# Replacing side chains in a minibinder against acylphosphatase

The target is a bacterial acylphosphatase: MTRRARVAADHRPEAVPNSTDEKNLSVPVRAYRVTGRVQGVGFRWFTSRAAKELGVSGTVYNHSDGSVRVHARGALALLDQLETIIARGPVAGKVEAVERVEPSQTVKADGFRIQRTP

The starting binder is: SEEEERRLRRMIRKFVALEAKNPRVSLARAEYRAYASRISDSRRRIEALREFLLDVLNNRLGYDEEDQ

Folding the sequences together gives this model.
Amino acid sequence: MTRRARVAADHRPEAVPNSTDEKNLSVPVRAYRVTGRVQGVGFRWFTSRAAKELGVSGTVYNHSDGSVRVHARGALALLDQLETIIARGPVAGKVEAVERVEPSQTVKADGFRIQRTP
Amino acid sequence: SEEEERRLRRMIRKFVALEAKNPRVSLARAEYRAYASRISDSRRRIEALREFLLDVLNNRLGYDEEDQ
């Protein structure tokens, strides 16, 4: 039984794409609580549009406290861009604060959706 | 799908009524129309329209699940 042949063929392990693929399995997740004039102004639609254009997965929904909640999964740089877009908000809205909060749900890598309030 | 079209038309009528009472809603429509004008696929445009209408109609007209 010789496992040496497979090891010997991999003398440049730092350039191997496989290890990069394995690290992508731990993709970051952020959750936001967005306050202001954010419900009934197209905020969920605005957020979903931006997330889809960036390739960020997750959900957005209205909360009974008047806020909009966002769960987003993606590369940190893309999450930073989405956060900036959310802070600007849609034309009809007025964002007063964007607060990072603890995620309250898991996020799959299956696109971005407007969600019913859990 | 005729039922889906009737539901969409009902949402459009309610949106028009809301816009007449709330001029700020016209800003939201303008932003949506700018985005939608670049969508060539009719199915994607209808889906985008549905998402927009559901969001703007919010809790006040009973189209959010929390209001039903």
């Amino acid at each position: 039984m010789t496992r040496r042949a497979r090891v010997a063929a991999d003398h440049r392990p730092e350039a191997v794409p496989n290890s990069t693929d394995e690290k992508n399995l731990s993709v970051p997740v952020r959750a936001y609580r967005v306050t202001g004039r954010v419900q009934g102004v197209g905020f969920r639609w605005f957020t979903s549009r931006a997330a889809k254009e960036l390739g960020v997965s997750g959900t957005v929904y209205n909360h009974s406290d008047g806020s909009v909640r966002v769960h987003a999964r993606g590369a940190l740089a893309l999450l930073d861009q989405l956060e900036t877009i959310i802070a600007r908000g849609p034309v009809a809205g007025k964002v007063e604060a964007v607060e990072r909060v603890e995620p309250s749900q898991t996020v799959k890598a299956d696109g971005f959706r407007i969600q019913r309030t859990p | 799908s005729e039922e889906e079209e009737r539901r969409l038309r009902r949402m459009i009528r309610k949106f028009v009524a809301l816009e007449a009472k709330n001029p700020r809603v016209s800003l939201a429509r303008a932003e949506y129309r700018a985005y939608a004008s670049r969508i060539s696929d009719s199915r994607r445009r209808i889906e985008a329209l549905r998402e927009f209408l559901l969001d703007v109609l919010n809790n006040r007209l009973g189209y959010d699940e929390e209001d039903q």

All structures and outcomes here come from computation, so they express predictions and not measured affinities.

## 1. E31→Y + Y32→E

Does E31→Y + Y32→E in the binder improve binding to the target?

Prediction: No, it makes binding worse than in the baseline, the best design so far. In the binder's second helix, E31 rests against the target's W45, P90 and V91 and hydrogen-bonds to the V91 backbone, while Y32 also lies against W45. The variant has no reliable placement, and either replacement could be responsible.

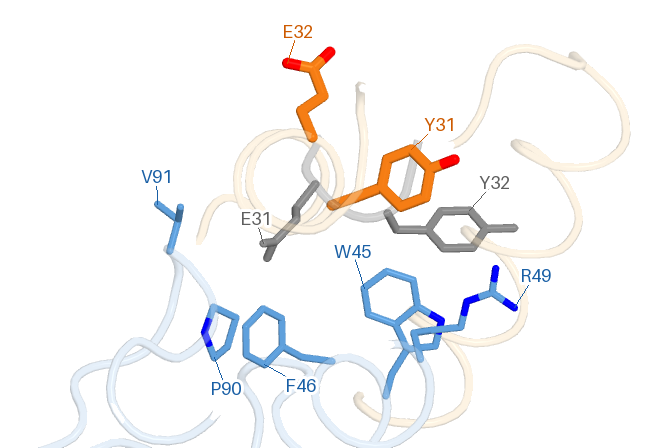
E31→Y + Y32→E near the target's W45, P90 and V91, with old side chains gray, new ones orange and target residues blue. Throughout, dashed lines are the polar contacts of just the one model drawn; the text goes by what most predictions agree on, which may be fewer bonds.

## 2. F52→Y + E66→R

What does F52→Y + E66→R do to affinity for the target?

Prediction: It reduces it. F52, in the binder's third helix, packs against the target's W45, whereas its loop residue E66 has no lasting partner. The variant's position is uncertain. An added hydroxyl may suit the W45 contact poorly, but the charge reversal could also matter.

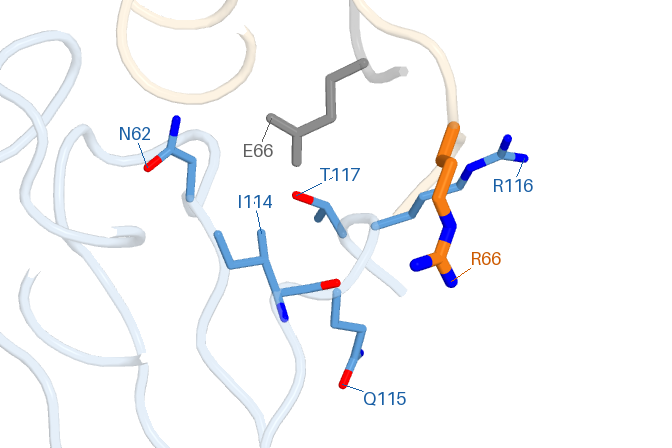
E66→R, overlaid on the baseline pose, near the target's R116 and T117.

## 3. E31→K + E65→D

Is it true that E31→K + E65→D would leave binding unaffected?

Prediction: No, binding would drop, with no clear docking position. Lysine's side chain cannot accept the hydrogen bond that E31 takes from the target's V91 backbone. Aspartate also shortens the binder's loop side chain that touches the target's R116, so the cause is ambiguous.

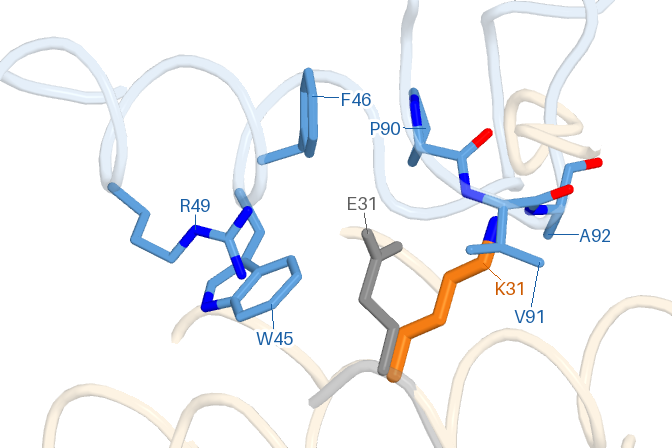
E31→K, overlaid on the baseline pose, near the target's W45, P90 and V91.

## 4. Y32→F + A48→S

True or false: Y32→F + A48→S would boost the binder's affinity.

Prediction: True, affinity goes up greatly. The binder's F32 keeps a ring against the target's W45 while shedding tyrosine's hydroxyl. In the third helix, A48 only grazed W45, but serine hydrogen-bonds to it. The binder's D55 also gains a hydrogen bond to the W45 backbone, and its N58 backbone gains one to the target's R44.

A small polar group beside tryptophan plausibly helps, though neither replacement is tested alone. Both enter the baseline.

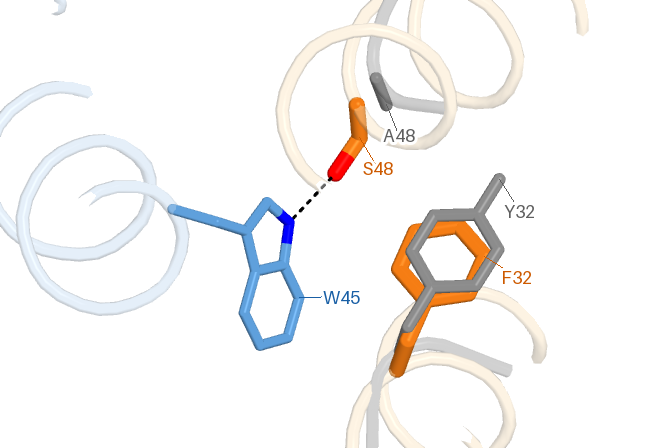
Y32→F + A48→S beside the target's W45.

## 5. E5→A

Does E5→A leave the binder's affinity intact?

Prediction: Yes, affinity is about the same. Position 5 lies in the binder's first helix, and neither side chain makes a persistent contact with the target, which probably explains the indifference. The baseline keeps E5.

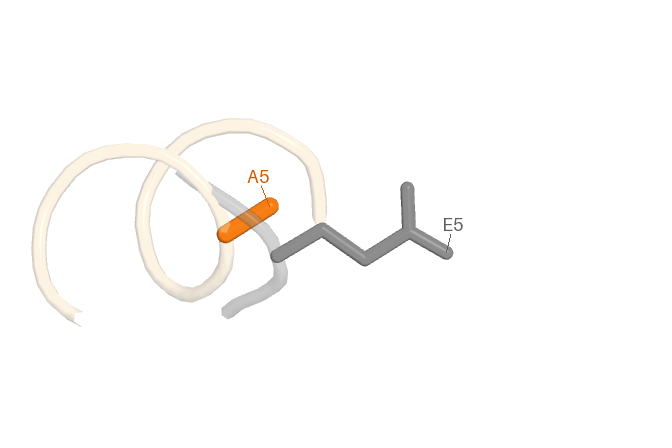
E5→A, with no target residue near enough to be drawn.

## 6. E51→R

Does E51→R improve binding to the target?

Prediction: No, it makes binding far worse. From the binder's third helix, E51 forms a salt bridge with the target's K52, hydrogen-bonds to the target's S48 and touches its I114. Arginine would bring a positive charge toward that lysine, a likely reason the variant finds no dependable pose.

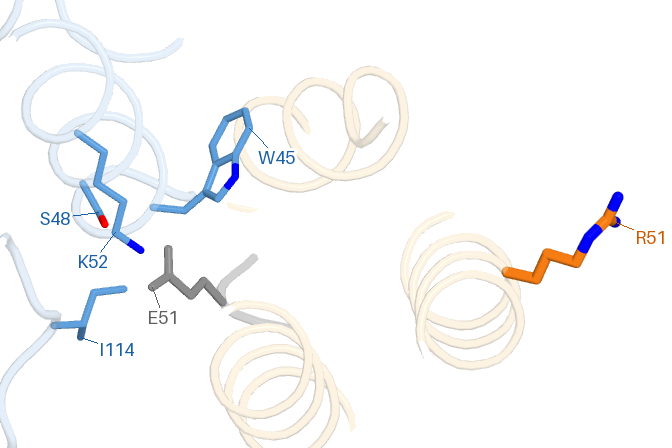
E51→R, overlaid on the baseline pose, near the target's S48, K52 and I114.

## 7. A28→K + E51→R

How does A28→K + E51→R change affinity for the target?

Prediction: It reduces it sharply, and the complex is poorly defined. The binder's A28, in the second helix, just brushes the target's V41 and A92. Since E51→R is very damaging alone, we learn only that lysine at 28 does not rescue it.

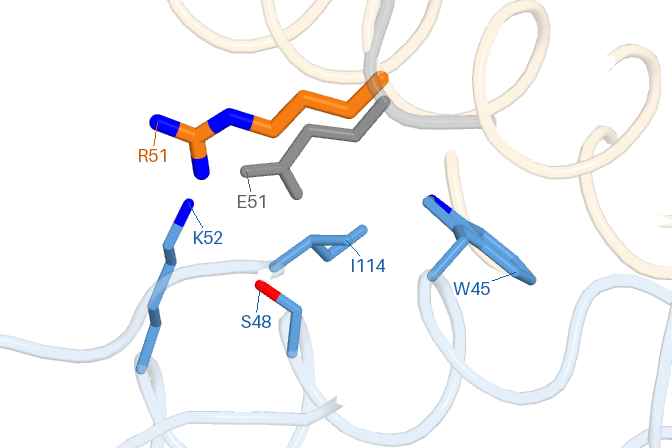
E51→R from this pair, overlaid on the baseline pose, near the target's S48, K52 and I114.

## 8. F52→W

Is it true that F52→W would leave binding unaffected?

Prediction: No, binding would drop steeply. Tryptophan still meets the target's W45, as phenylalanine did, but the binder's L27 loses contact with the target's V91, and its E31 with W45. The binder's R38 also leaves the like-charged R49 of the target. The larger ring may unsettle the second helix's fit, so a preserved local contact is no guarantee.

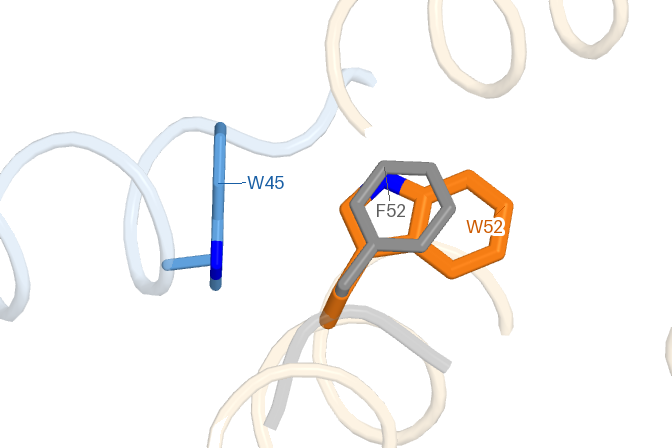
F52→W beside the target's W45.

## 9. F32→V

True or false: F32→V would boost the binder's affinity.

Prediction: False; affinity falls a long way, and no convincing arrangement emerges. Valine is hydrophobic, but it is short, branched and less suited to helices. It probably cannot replace the broad face that the binder's F32 offers to the target's W45.

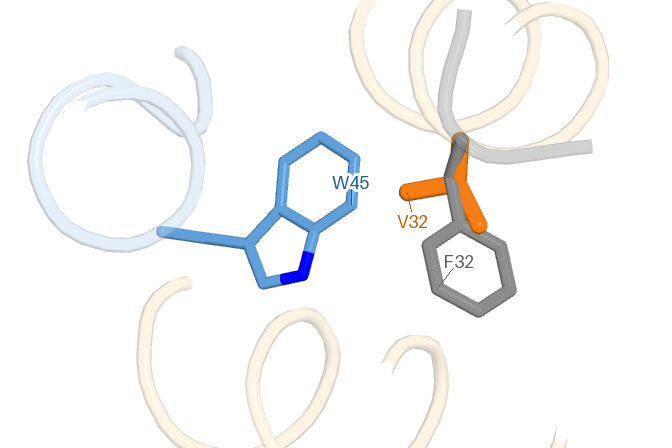
F32→V beside the target's W45.

## 10. E51→Q + N59→Q

Does E51→Q + N59→Q leave affinity intact?

Prediction: No, affinity drops heavily, and the binder's placement is unresolved. Glutamine at 51 keeps glutamate's shape but lacks the charge for a salt bridge with the target's K52. The binder's N59, whose backbone bonds to the target's N62, is lengthened too. A need for negative charge at 51 would fit the arginine result, but this pair cannot establish it.

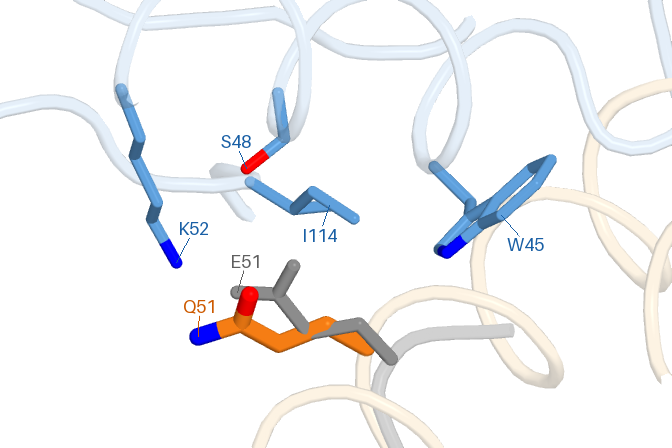
E51→Q, overlaid on the baseline pose, near the target's S48, K52 and I114.

## 11. E31→A + R60→A

Does E31→A + R60→A improve binding to the target?

Prediction: No, it makes binding much worse, without a trustworthy pose. Alanine removes most of the E31 side chain that reaches the target's W45, P90 and V91. The binder's R60 bonds to the target's T117 through its backbone, which alanine retains. That makes position 31 the likelier culprit, though the effects are not separated.

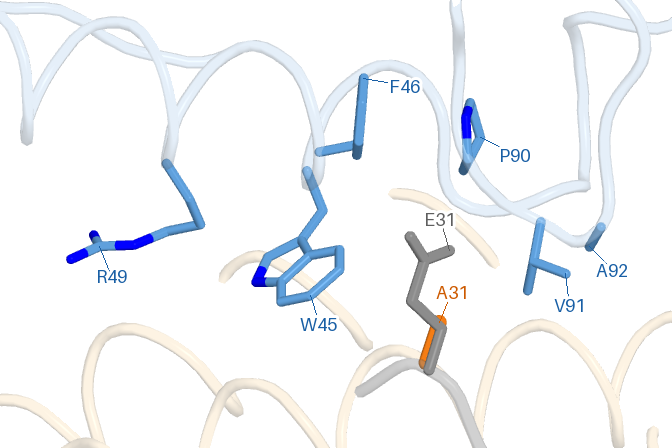
E31→A near the target's W45, P90 and V91.

## 12. S48→W

What does S48→W in the binder do to affinity?

Prediction: It reduces it greatly. Serine's hydrogen bond to the target's W45 gives way to packing against the target's W45, S48 and K52. The binder's N58 loses its backbone bond to the target's R44, and its R38 parts from the target's R49. Although tryptophan touches more residues, its bulk seems to disturb a site that accommodates alanine or serine.

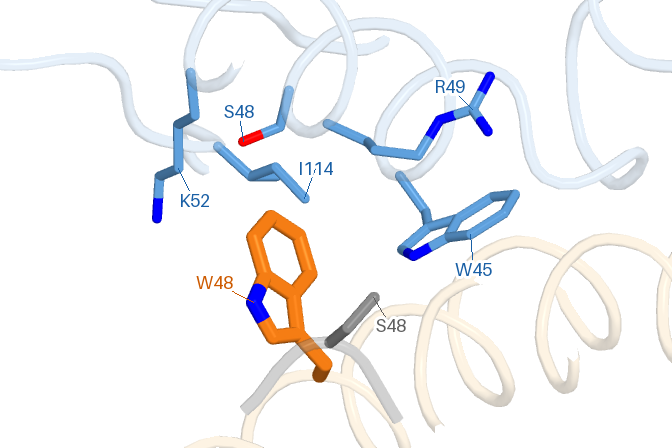
The binder's S48→W near the target's W45, S48 and K52.

## 13. R24→I

Is it true that R24→I would leave binding unaffected?

Prediction: Yes, essentially unaffected. The binder's R24, in the second helix, touches the target's A92 and R37, despite sharing the latter's positive charge. Isoleucine keeps only the A92 contact, and the binder's N58 loses its backbone bond to the target's R44. Relief from repulsion may offset these losses. R24 stays in the baseline.

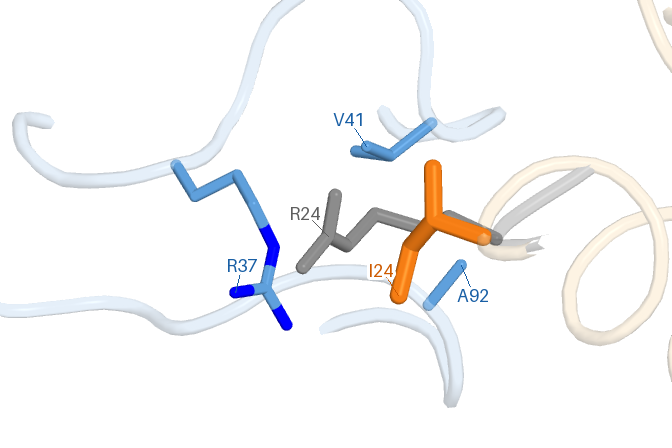
R24→I near the target's R37, V41 and A92.

## 14. R24→H + D55→E

True or false: R24→H + D55→E would boost the binder's affinity.

Prediction: False; affinity goes far down, and the docking becomes uncertain. D55, in the binder's third helix, hydrogen-bonds to the backbone of the target's G42, R44 and W45 and forms a salt bridge with R44. Glutamate keeps the charge but may overshoot this cluster. Position 24's tolerance of isoleucine points toward D55→E as the cause, without clearing histidine.

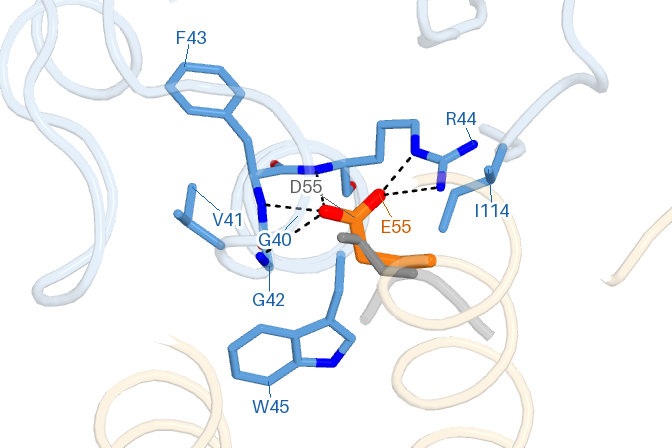
D55→E near the target's G42, F43, R44 and W45.

## 15. A28→P + D55→N

Does A28→P + D55→N leave affinity intact?

Prediction: No, affinity drops severely, with no settled pose. Asparagine matches aspartate's length but cannot form its salt bridge with the target's R44, and it has one less oxygen to accept backbone hydrogen bonds. Proline, near the target's V41 and A92, could also distort the binder's second helix. Either might account for the loss.

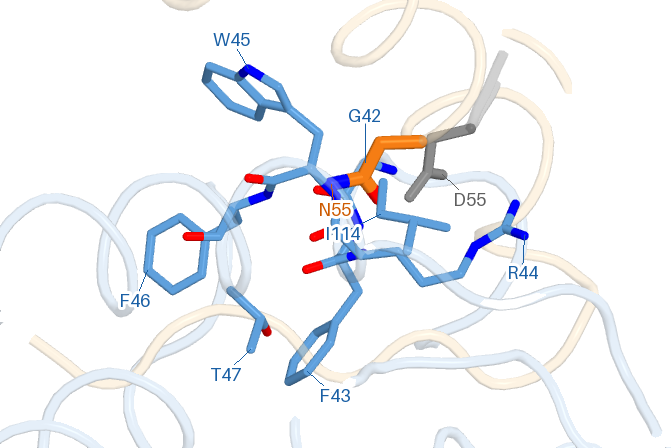
D55→N, overlaid on the baseline pose, near the target's G42, F43, R44 and W45.

## 16. N59→S

Does N59→S improve binding to the target?

Prediction: Yes, it does. In the binder's third helix, N59 reached the target's N62 through its backbone. Serine uses its side chain to hydrogen-bond to both N62 and the backbone of the target's G40. The binder's R60 now also touches G40 and bonds to its backbone, while the binder's N58 trades its backbone bond to the target's R44 for a side-chain one.

The short hydroxyl side chain probably lets this stretch nestle against the target's loop. S59 joins the baseline.

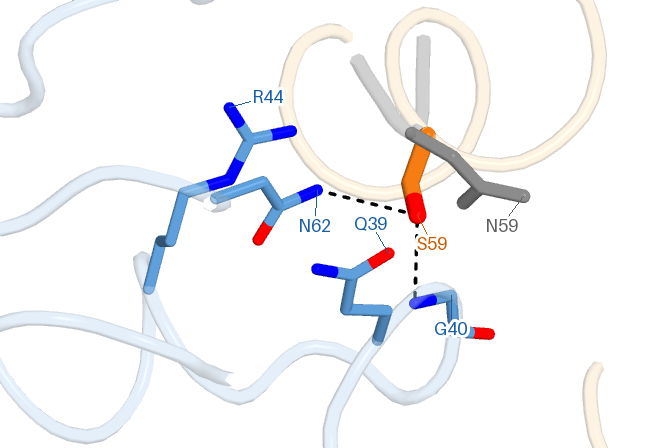
N59→S near the target's G40, R44 and N62.

## 17. E31→L

What happens to affinity with E31→L?

Prediction: It falls sharply, and the binder cannot be placed with confidence. The target's W45, P90 and V91 look like good neighbours for leucine. However, leucine cannot reproduce E31's hydrogen bond to the V91 backbone, which suggests that this largely nonpolar patch needs a polar tip.

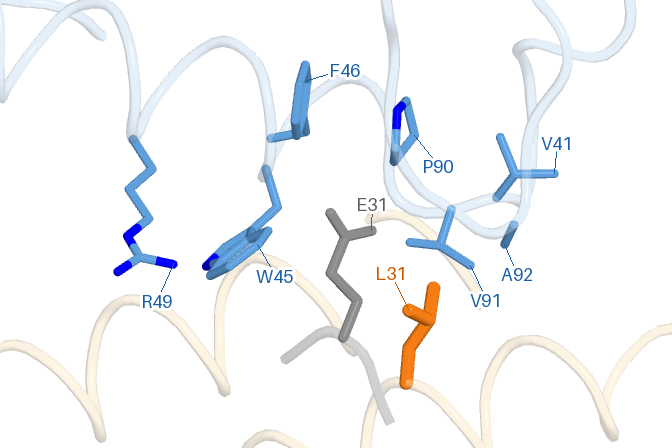
E31→L near the target's W45, P90 and V91.

## 18. F32→R + N58→H

Is it true that F32→R + N58→H would leave binding unaffected?

Prediction: No, binding would drop a great deal, leaving the pose in doubt. A flexible, charged chain replaces the binder's ring against the target's W45, and histidine replaces the amide that bonds to the target's R44. Losing the ring would fit the valine result, but histidine may contribute.

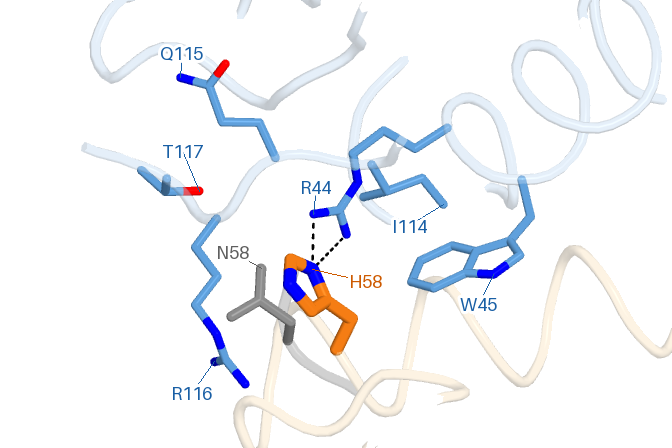
N58→H near the target's R44 and R116.

## 19. E31→V

True or false: E31→V would boost the binder's affinity.

Prediction: False; affinity goes down substantially. Valine still touches the target's V91, but loses the hydrogen bond to its backbone and the packing against W45 and P90. Together with leucine, this suggests that the position needs both reach and a hydrogen-bond acceptor.

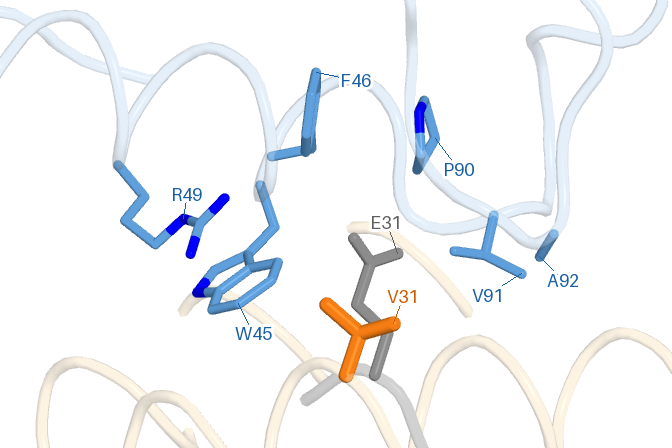
E31→V near the target's W45, P90 and V91.

## What this target wants from a binder

The best design carries Y32→F + A48→S + N59→S. It has a confidently modelled interface and is predicted to bind far better than the starting binder.

Its sequence is: SEEEERRLRRMIRKFVALEAKNPRVSLARAEFRAYASRISDSRRRIESLREFLLDVLNSRLGYDEEDQ

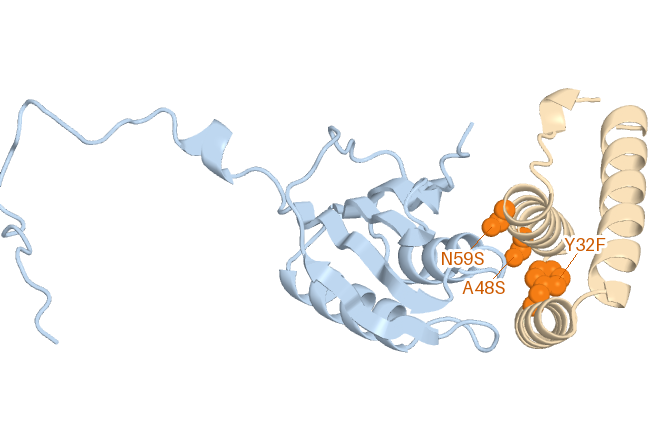
The final complex, with the target pale blue, the binder pale orange and side chains that differ from the start as orange spheres.

The predictions favor surrounding the target's W45 with the binder's F32, Y35 and F52, plus a small hydrogen-bonding serine at 48. The gain from F32 and S48 belongs to the pair, and Y35 is untested. Avoid tryptophan at binder positions 48 and 52, and valine at 32.

They also favor keeping three acidic binder residues: E31 for the target's V91 backbone, E51 for its K52, and D55 for R44 and the neighbouring backbone. Hydrophobic replacements at 31 and a positive charge at 51 fare very poorly. The case for D55 rests on its contacts and on paired replacements.

Finally, the predictions favor a short polar serine at binder position 59, facing the target's G40 and N62, with the binder's N58 and R60 adding hydrogen bonds on either side. Alanine at 5 and isoleucine at 24 are tolerated but bring no predicted gain.